Redesigning a minibinder against a Nitrospira PilZ domain

The site on this PilZ domain-containing protein from Nitrospira poses a mixed chemical problem. Its strands expose hydrophobic side chains beside acidic groups and an arginine, so a partner must cover a greasy surface without stranding the neighbouring charges. Nothing here is measured: all structures and outcomes come from computational prediction.

Target sequence: MVPMAHGRNVSRVTVTADVILFSILTRESAEGTLVDISRKGVRLTTDQSFRRDQKLALNLTLPWDKPPIDVLLAAVKWARGNQIGVEFIDLEEDNQVLLNTFLQSCGKL

Starting binder, 70 residues: DEEDEEEELEEFFESEEEAERFWMGPYARPYRRAFRGLQRILRRLVRRGLITRRERRRALRAFFRRFLSQ

Predicted structure:
Amino acid sequence: MVPMAHGRNVSRVTVTADVILFSILTRESAEGTLVDISRKGVRLTTDQSFRRDQKLALNLTLPWDKPPIDVLLAAVKWARGNQIGVEFIDLEEDNQVLLNTFLQSCGKL
Amino acid sequence: DEEDEEEELEEFFESEEEAERFWMGPYARPYRRAFRGLQRILRRLVRRGLITRRERRRALRAFFRRFLSQ
Repeated sequence: MVPMAHGRNVSRVTVTADVILFSILTRESAEGTLVDISRKGVRLTTDQSFRRDQKLALNLTLPWDKPPIDVLLAAVKWARGNQIGVEFIDLEEDNQVLLNTFLQSCGKL
Repeated sequence: DEEDEEEELEEFFESEEEAERFWMGPYARPYRRAFRGLQRILRRLVRRGLITRRERRRALRAFFRRFLSQ
């Protein structure tokens, strides 16, 4: 029995993974490291500056034997220090399946 | 395709030294993974009409230049 399991009330998985970020407006790329991931978004660290509502594409190389998850469109929801919170806007169907599969494998769906 | 990705990368090398640094350099592996990840997401953006093929090529060149400057 796992009373008050950390992930049960927030569908987030703590995981370290490489992230490639691409700013849609500026056409610039950046690198980051995943901190956690859910159905709705990610928290990641990066040494690049981002602003609220900045639109990004993301490539997430999760620590498993399946392809990376590509998020076609996402938005920065907050930035604090070297961390940003990013909300997914557009995942194509194949990537939505990959995301759901990853979360299910971690017991969060 | 992985083959197309390697061919695309090769267009950015201006010398055998640059190619050797990218493929064989002691700290190149993270950059190779990052380059492939960037290639993939940019291809999707082009397919969806969110950026042009020229914008994609320019973004990849800028990434490669950052690698060389390290």

Each step modifies the best design so far, and every change is in the binder.

Step 1 is L42->F/I51->V. Both original residues rest on target F22, and I51, in a loop, also meets target R27. The predicted annotation is strongly affinity-reducing. No reliable complex emerges, so neither change can be singled out, though the fit around target F22 may be sensitive to shape.

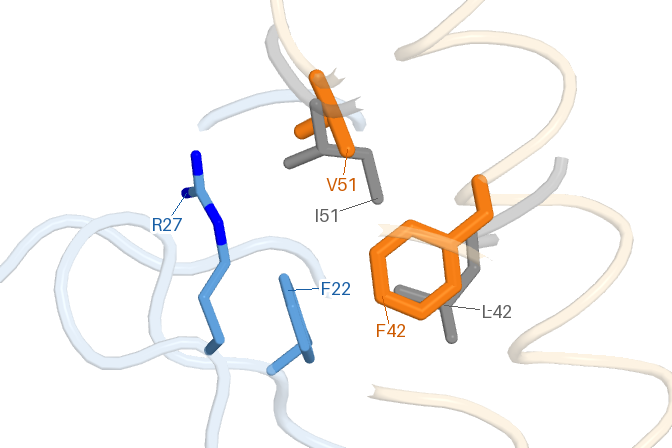
L42->F/I51->V beside target F22 and R27, with old side chains gray, new ones orange and target residues blue. Only one of the repeated predictions is pictured each time, with dashes for its possible hydrogen bonds; a bond that most other predictions lack is treated as absent in the text.

Step 2 is R54->A/R66->K, in helix 4. R54 has no lasting contact, while R66 hydrogen-bonds to target S29. Modelled binding is on a par with the start, which is retained. Lysine keeps the bond to the serine's backbone, suggesting that the lost side-chain bond matters little.

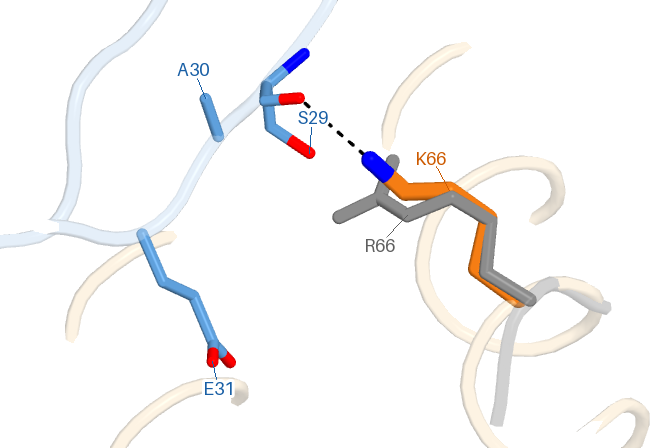
R66->K near target S29, A30 and E31.

Step 3 is L42->I/R44->L/R47->W/R48->H, in helix 3. L42 touches target F22, and the arginines together form salt bridges with target D70, D90, E92 and D94. This variant is predicted to bind less tightly and is dropped. Those bridges vanish and W47 finds no partner, although H48 hydrogen-bonds to target E92. Weaker charge pairing is a likely cause.

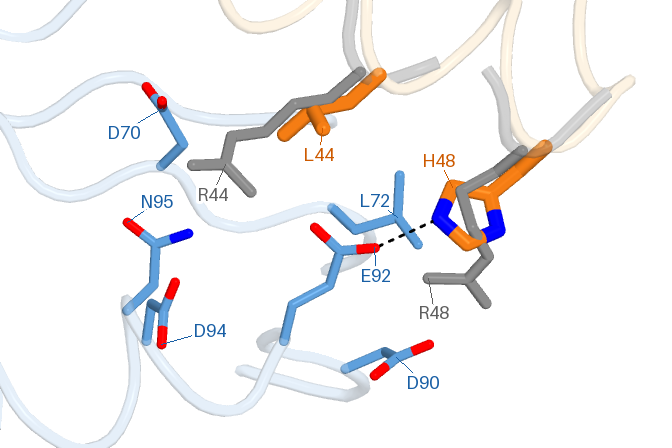
R44->L/R48->H facing target D70, L72, D90, E92 and D94.

Step 4 is L50->V/R66->K/F67->L/S69->A. Loop residue L50 grazes target R27, R66 bonds to target S29, and the others lack steady contacts. The set is computed to enhance affinity and is carried forward whole. V50 brushes target I24 and R27, and L67 brushes target E31. Binder F63 now lies against target S29 and E31, and binder R40 against target P68, while some packing elsewhere is lost. The helices may simply sit better.

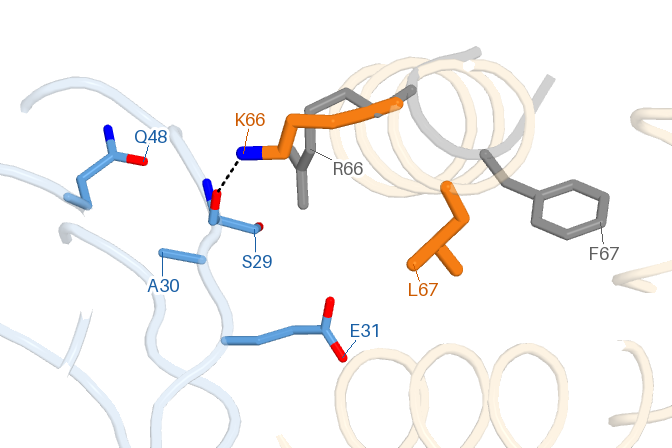
R66->K/F67->L near target S29, E31 and Q48.

Step 5 is D1->S/E6->D, at the binder's N-terminal end, where neither residue engages the target. Predicted binding shows a gain over the step 4 design, and both changes are kept. Neither new residue makes a contact, and binder Q70 loses a hydrogen bond to target E31. The contacts do not explain the gain.

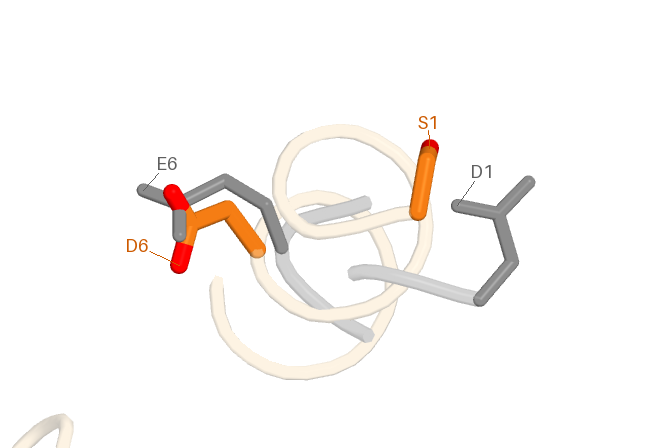
D1->S/E6->D, with no target residue close enough to draw.

Step 6 is R43->K/R57->K, at positions in helices 3 and 4 without target partners. The variant is expected to bind about as tightly as the step 5 design, which stays. The lysines preserve the charge and likewise make no steady contact.

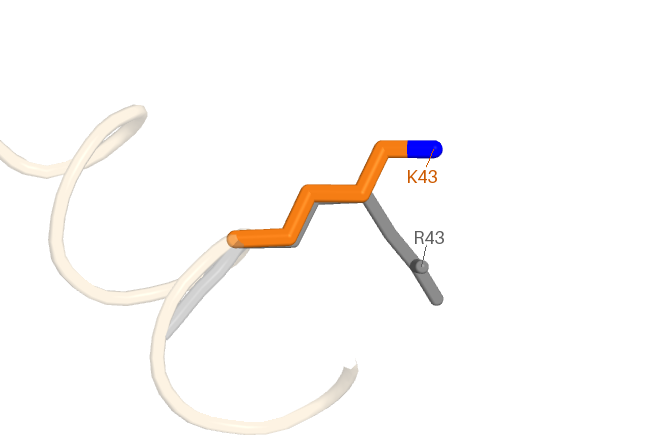
R43->K, with no target residue nearby.

Step 7 is V50->Y/L67->Y. V50 lightly touches target I24 and R27, and L67 skims target E31. The predicted annotation is affinity-reducing, and the pair is dropped. Y50 reaches target L72 and hydrogen-bonds to target D90, but binder L38 leaves target F22, and binder R40 loses its bridge to target D70. The new contacts may come at the expense of better ones.

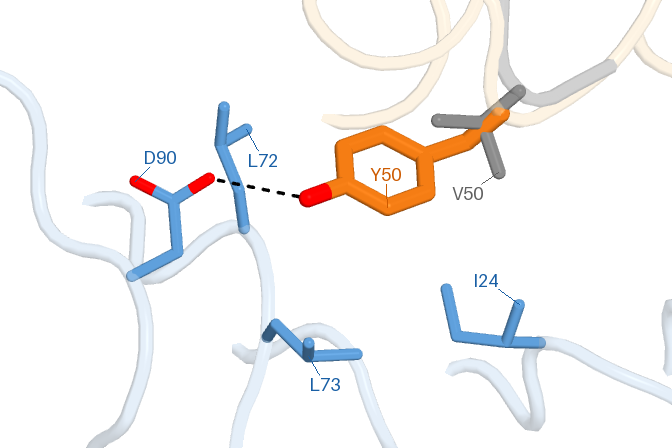
V50->Y among target I24, L72 and D90.

Step 8 is E18->L/Y31->H, in helices 2 and 3, at positions that do not hold the target. Computed binding shows a loss against the best design so far. The replacements make no contact either, so the interface offers no clear explanation.

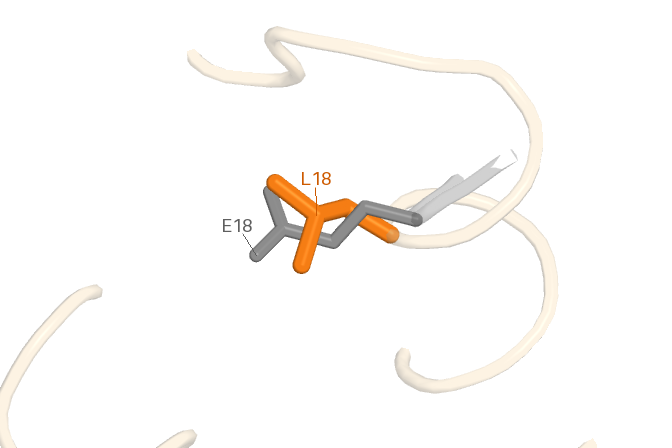
E18->L, with no target residue in range.

Step 9 is R40->K/R44->W/A59->M/K66->R. R40 engages target P68 and D70, and R44 bridges target D70, E92 and D94. A59 grazes target F22 and R27, and K66 bonds to target S29. The variant is predicted to bind far less tightly, with no dependable placement. Tryptophan cannot replace arginine's salt bridges, and methionine may crowd target F22.

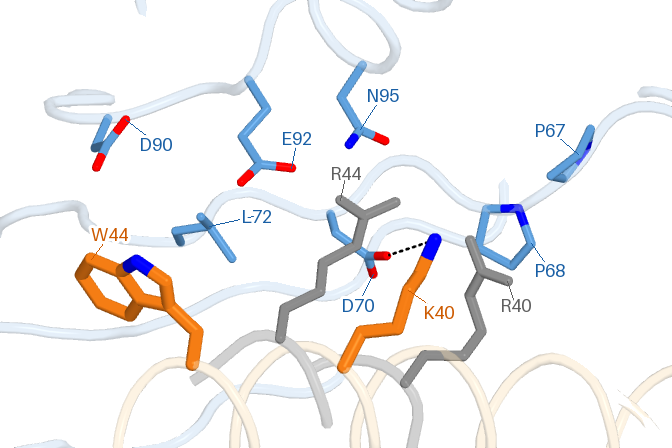
R40->K/R44->W near target P68, D70, L72 and E92.

Step 10 is I41->L/R48->L. I41 lies on target strand residues A57, L58 and N59, while R48 touches target L72 and pairs with target D90 and E92. The prediction is affinity-neutral, and the changes are not kept. L41 holds the same strand and adds target D70, and L48 keeps only target L72. Either the R48 bridges are dispensable or new packing offsets them.

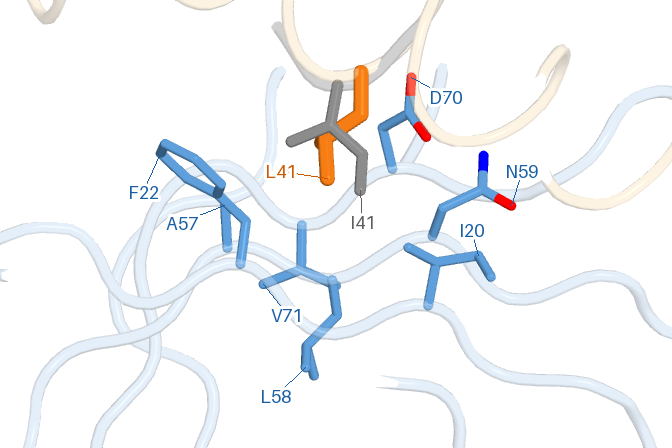
I41->L against target A57, L58, N59 and D70.

Step 11 is V50->I/A69->S. V50 sits at the edge of target I24 and R27, and A69 has no partner. Modelled binding comes out level, leaving the best design so far unchanged. I50 settles on target L72, apparently to little benefit.

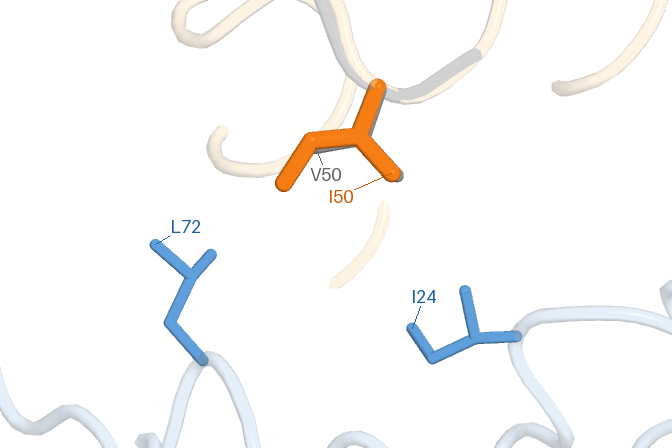
V50->I near target I24 and L72.

Step 12 is A34->L/I41->V/L42->I/L45->A, along helix 3. A34 skims target I20 and E31, I41 covers target A57 to N59, L42 meets target F22, and L45 spans target F22, I24 and L72. Much weaker binding is predicted, and no trustworthy complex forms. Shortening I41 and L45 plausibly hollows out the hydrophobic contact, though the other changes may contribute.

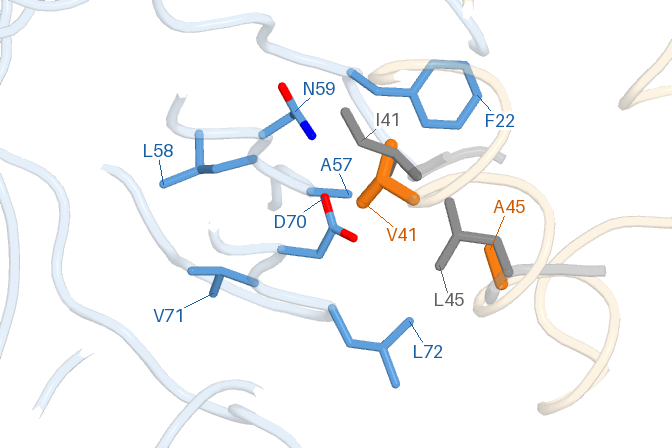
I41->V/L45->A near target F22, A57, N59 and L72.

Step 13 is R40->M/E55->D/A59->F/F63->M. R40 pairs with target D70 and E55 with target R27, while A59 lies by target F22 and F63 covers target S29 and E31. The computed annotation is strongly affinity-reducing. The binder's position becomes uncertain, so disrupted charge pairs and excess bulk at binder position 59 are only possible causes.

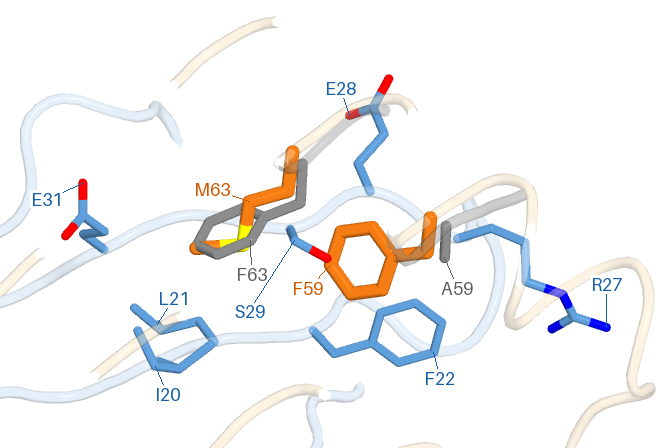
A59->F/F63->M laid onto the earlier pose, near target F22, R27, S29 and E31.

Step 14 is L38->I/R44->Y/A59->K/K66->H. L38 nestles against target I20, F22 and S29, and R44 faces the target's acidic cluster. A59 brushes target F22 and R27, and K66 bonds to target S29. Predicted binding shows a large loss, without a reliable docking arrangement. Removing a positive charge from the acids while adding one near target R27 could both be costly.

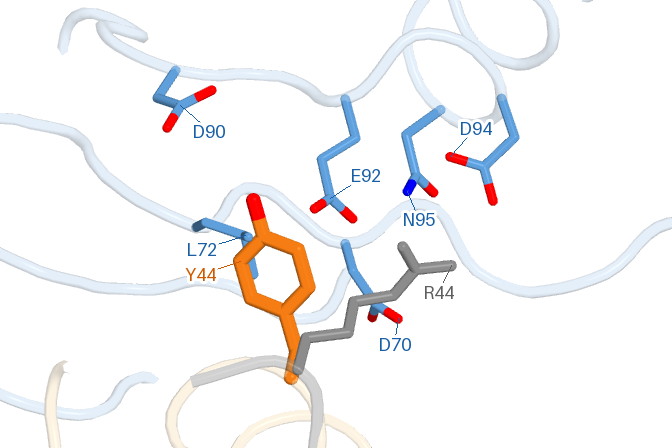
R44->Y laid onto the earlier pose, near target D70, L72, E92 and D94.

Step 15 is L9->E/L38->M/V50->L/A69->S. Only L38 has firm contacts, with target I20, F22 and S29. This variant is expected to bind far less tightly. M38 loses target I20, and binder R44 and F63 each give up some packing. A charge at binder position 9 might also unsettle the fold.

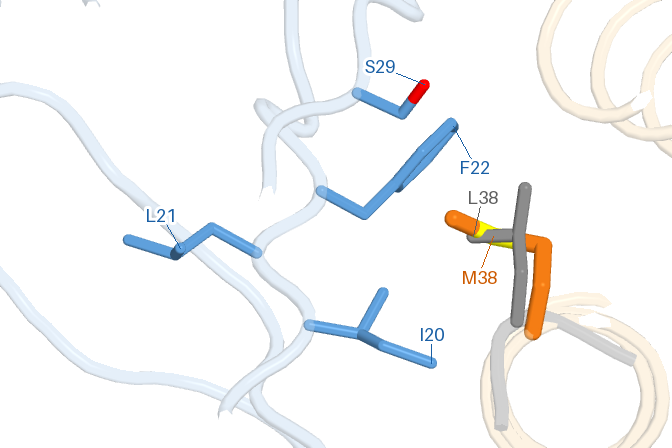
L38->M beside target I20, F22 and S29.

Step 16 is L42->F/A59->M. L42 presses on target F22, which A59 only just reaches. The pair is predicted to reduce affinity sharply. Both new side chains contact target F22, but binder F63 loses target E31 and binder K66 loses target S29. The added bulk may lever helix 4 away.

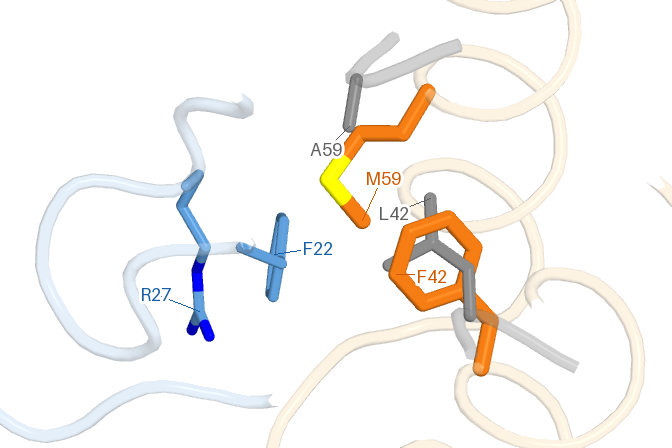
L42->F/A59->M beside target F22 and R27.

Step 17 is Y31->F/R47->A/K66->R/L67->F. Y31 has no partner, R47 and L67 graze target E92 and E31 respectively, and K66 bonds to the backbone of target S29. Computed binding matches the best design so far, which stands. R66 adds a bond to the serine's side chain, while A47 and F67 lose touch, suggesting that those glancing contacts contribute little.

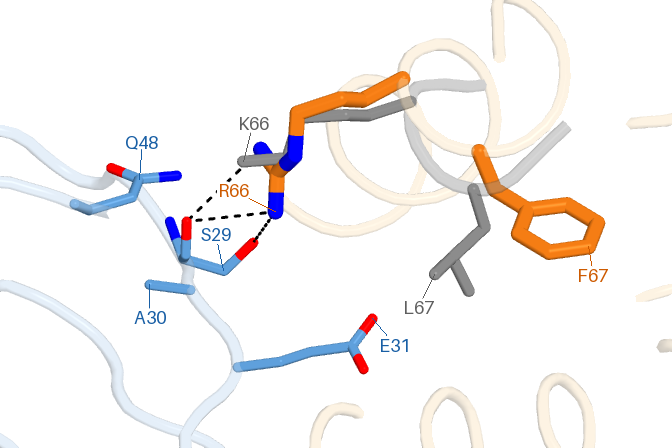
K66->R/L67->F near target S29, E31 and Q48.

Step 18 is R40->K/R48->L/K66->M/L67->I. R40 holds target P68 and D70, R48 bridges target D90 and E92, K66 bonds to target S29, and L67 skims target E31. Far weaker binding is predicted, with no credible bound arrangement. Since R48->L is tolerated in step 10, the cost may lie in disturbing several polar anchors at once.

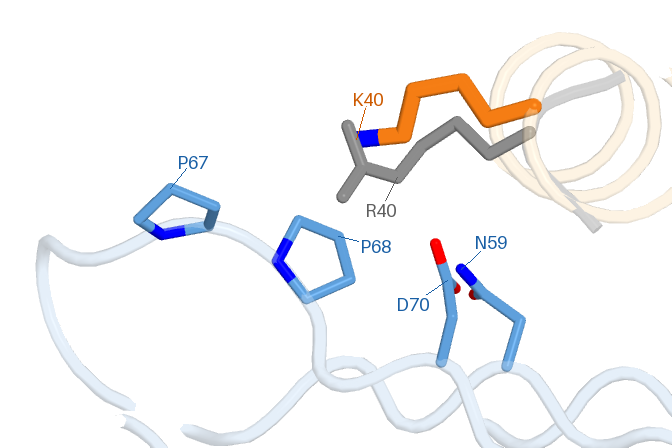
R40->K laid onto the earlier pose, near target N59, P68 and D70.

Step 19 is E7->D/E20->A/L38->M/K66->R. The glutamates have no steady partners, L38 covers target I20, F22 and S29, and K66 bonds to that serine. The predicted annotation is affinity-reducing. M38 retains only target I20, and binder I41 and L45 lose some packing. As in step 15, methionine seems to fit less well than leucine, though it is never tested alone.

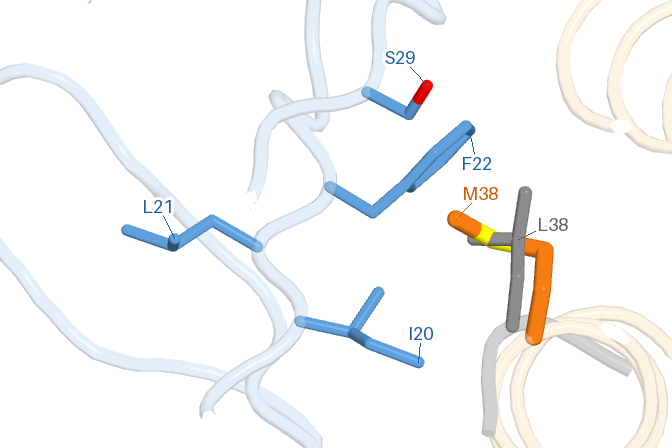
L38->M near target I20, L21, F22 and S29.

The best design overall comes from step 5. It carries D1->S/E6->D/L50->V/R66->K/F67->L/S69->A and is predicted to bind better than the start, with a confidently modelled interface.

Final sequence: SEEDEDEELEEFFESEEEAERFWMGPYARPYRRAFRGLQRILRRLVRRGVITRRERRRALRAFFRKLLAQ

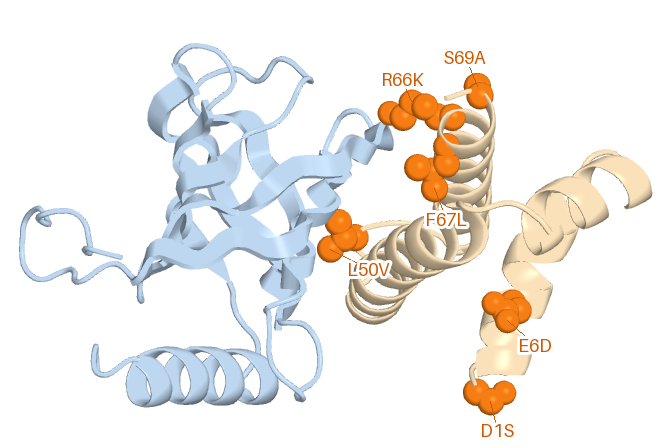
The final complex, with the target pale blue, the binder pale orange and side chains that differ from the start as orange spheres.

Because changes always come in groups, the preferences at single positions are inferences. The predictions favor an aliphatic face on helix 3, with binder L38, I41, L42 and L45 covering target I20, F22, I24, A57 to N59 and L72. Leucine is tolerated at binder position 41. Around that face they favor complementary charges: binder R40 and R44 toward target D70 and the nearby acids, and binder E55 toward target R27. Binder R48 also pairs with acids but appears more replaceable.

On the binder's helix 4, the predictions favor a small residue at 59, phenylalanine at 63 over target S29 and E31, and lysine or arginine at 66 for the backbone of target S29. Valine or isoleucine suits binder loop position 50. They disfavor designs that add bulk around target F22, shrink the hydrophobic face, replace binder L38 or remove the charge of binder R44.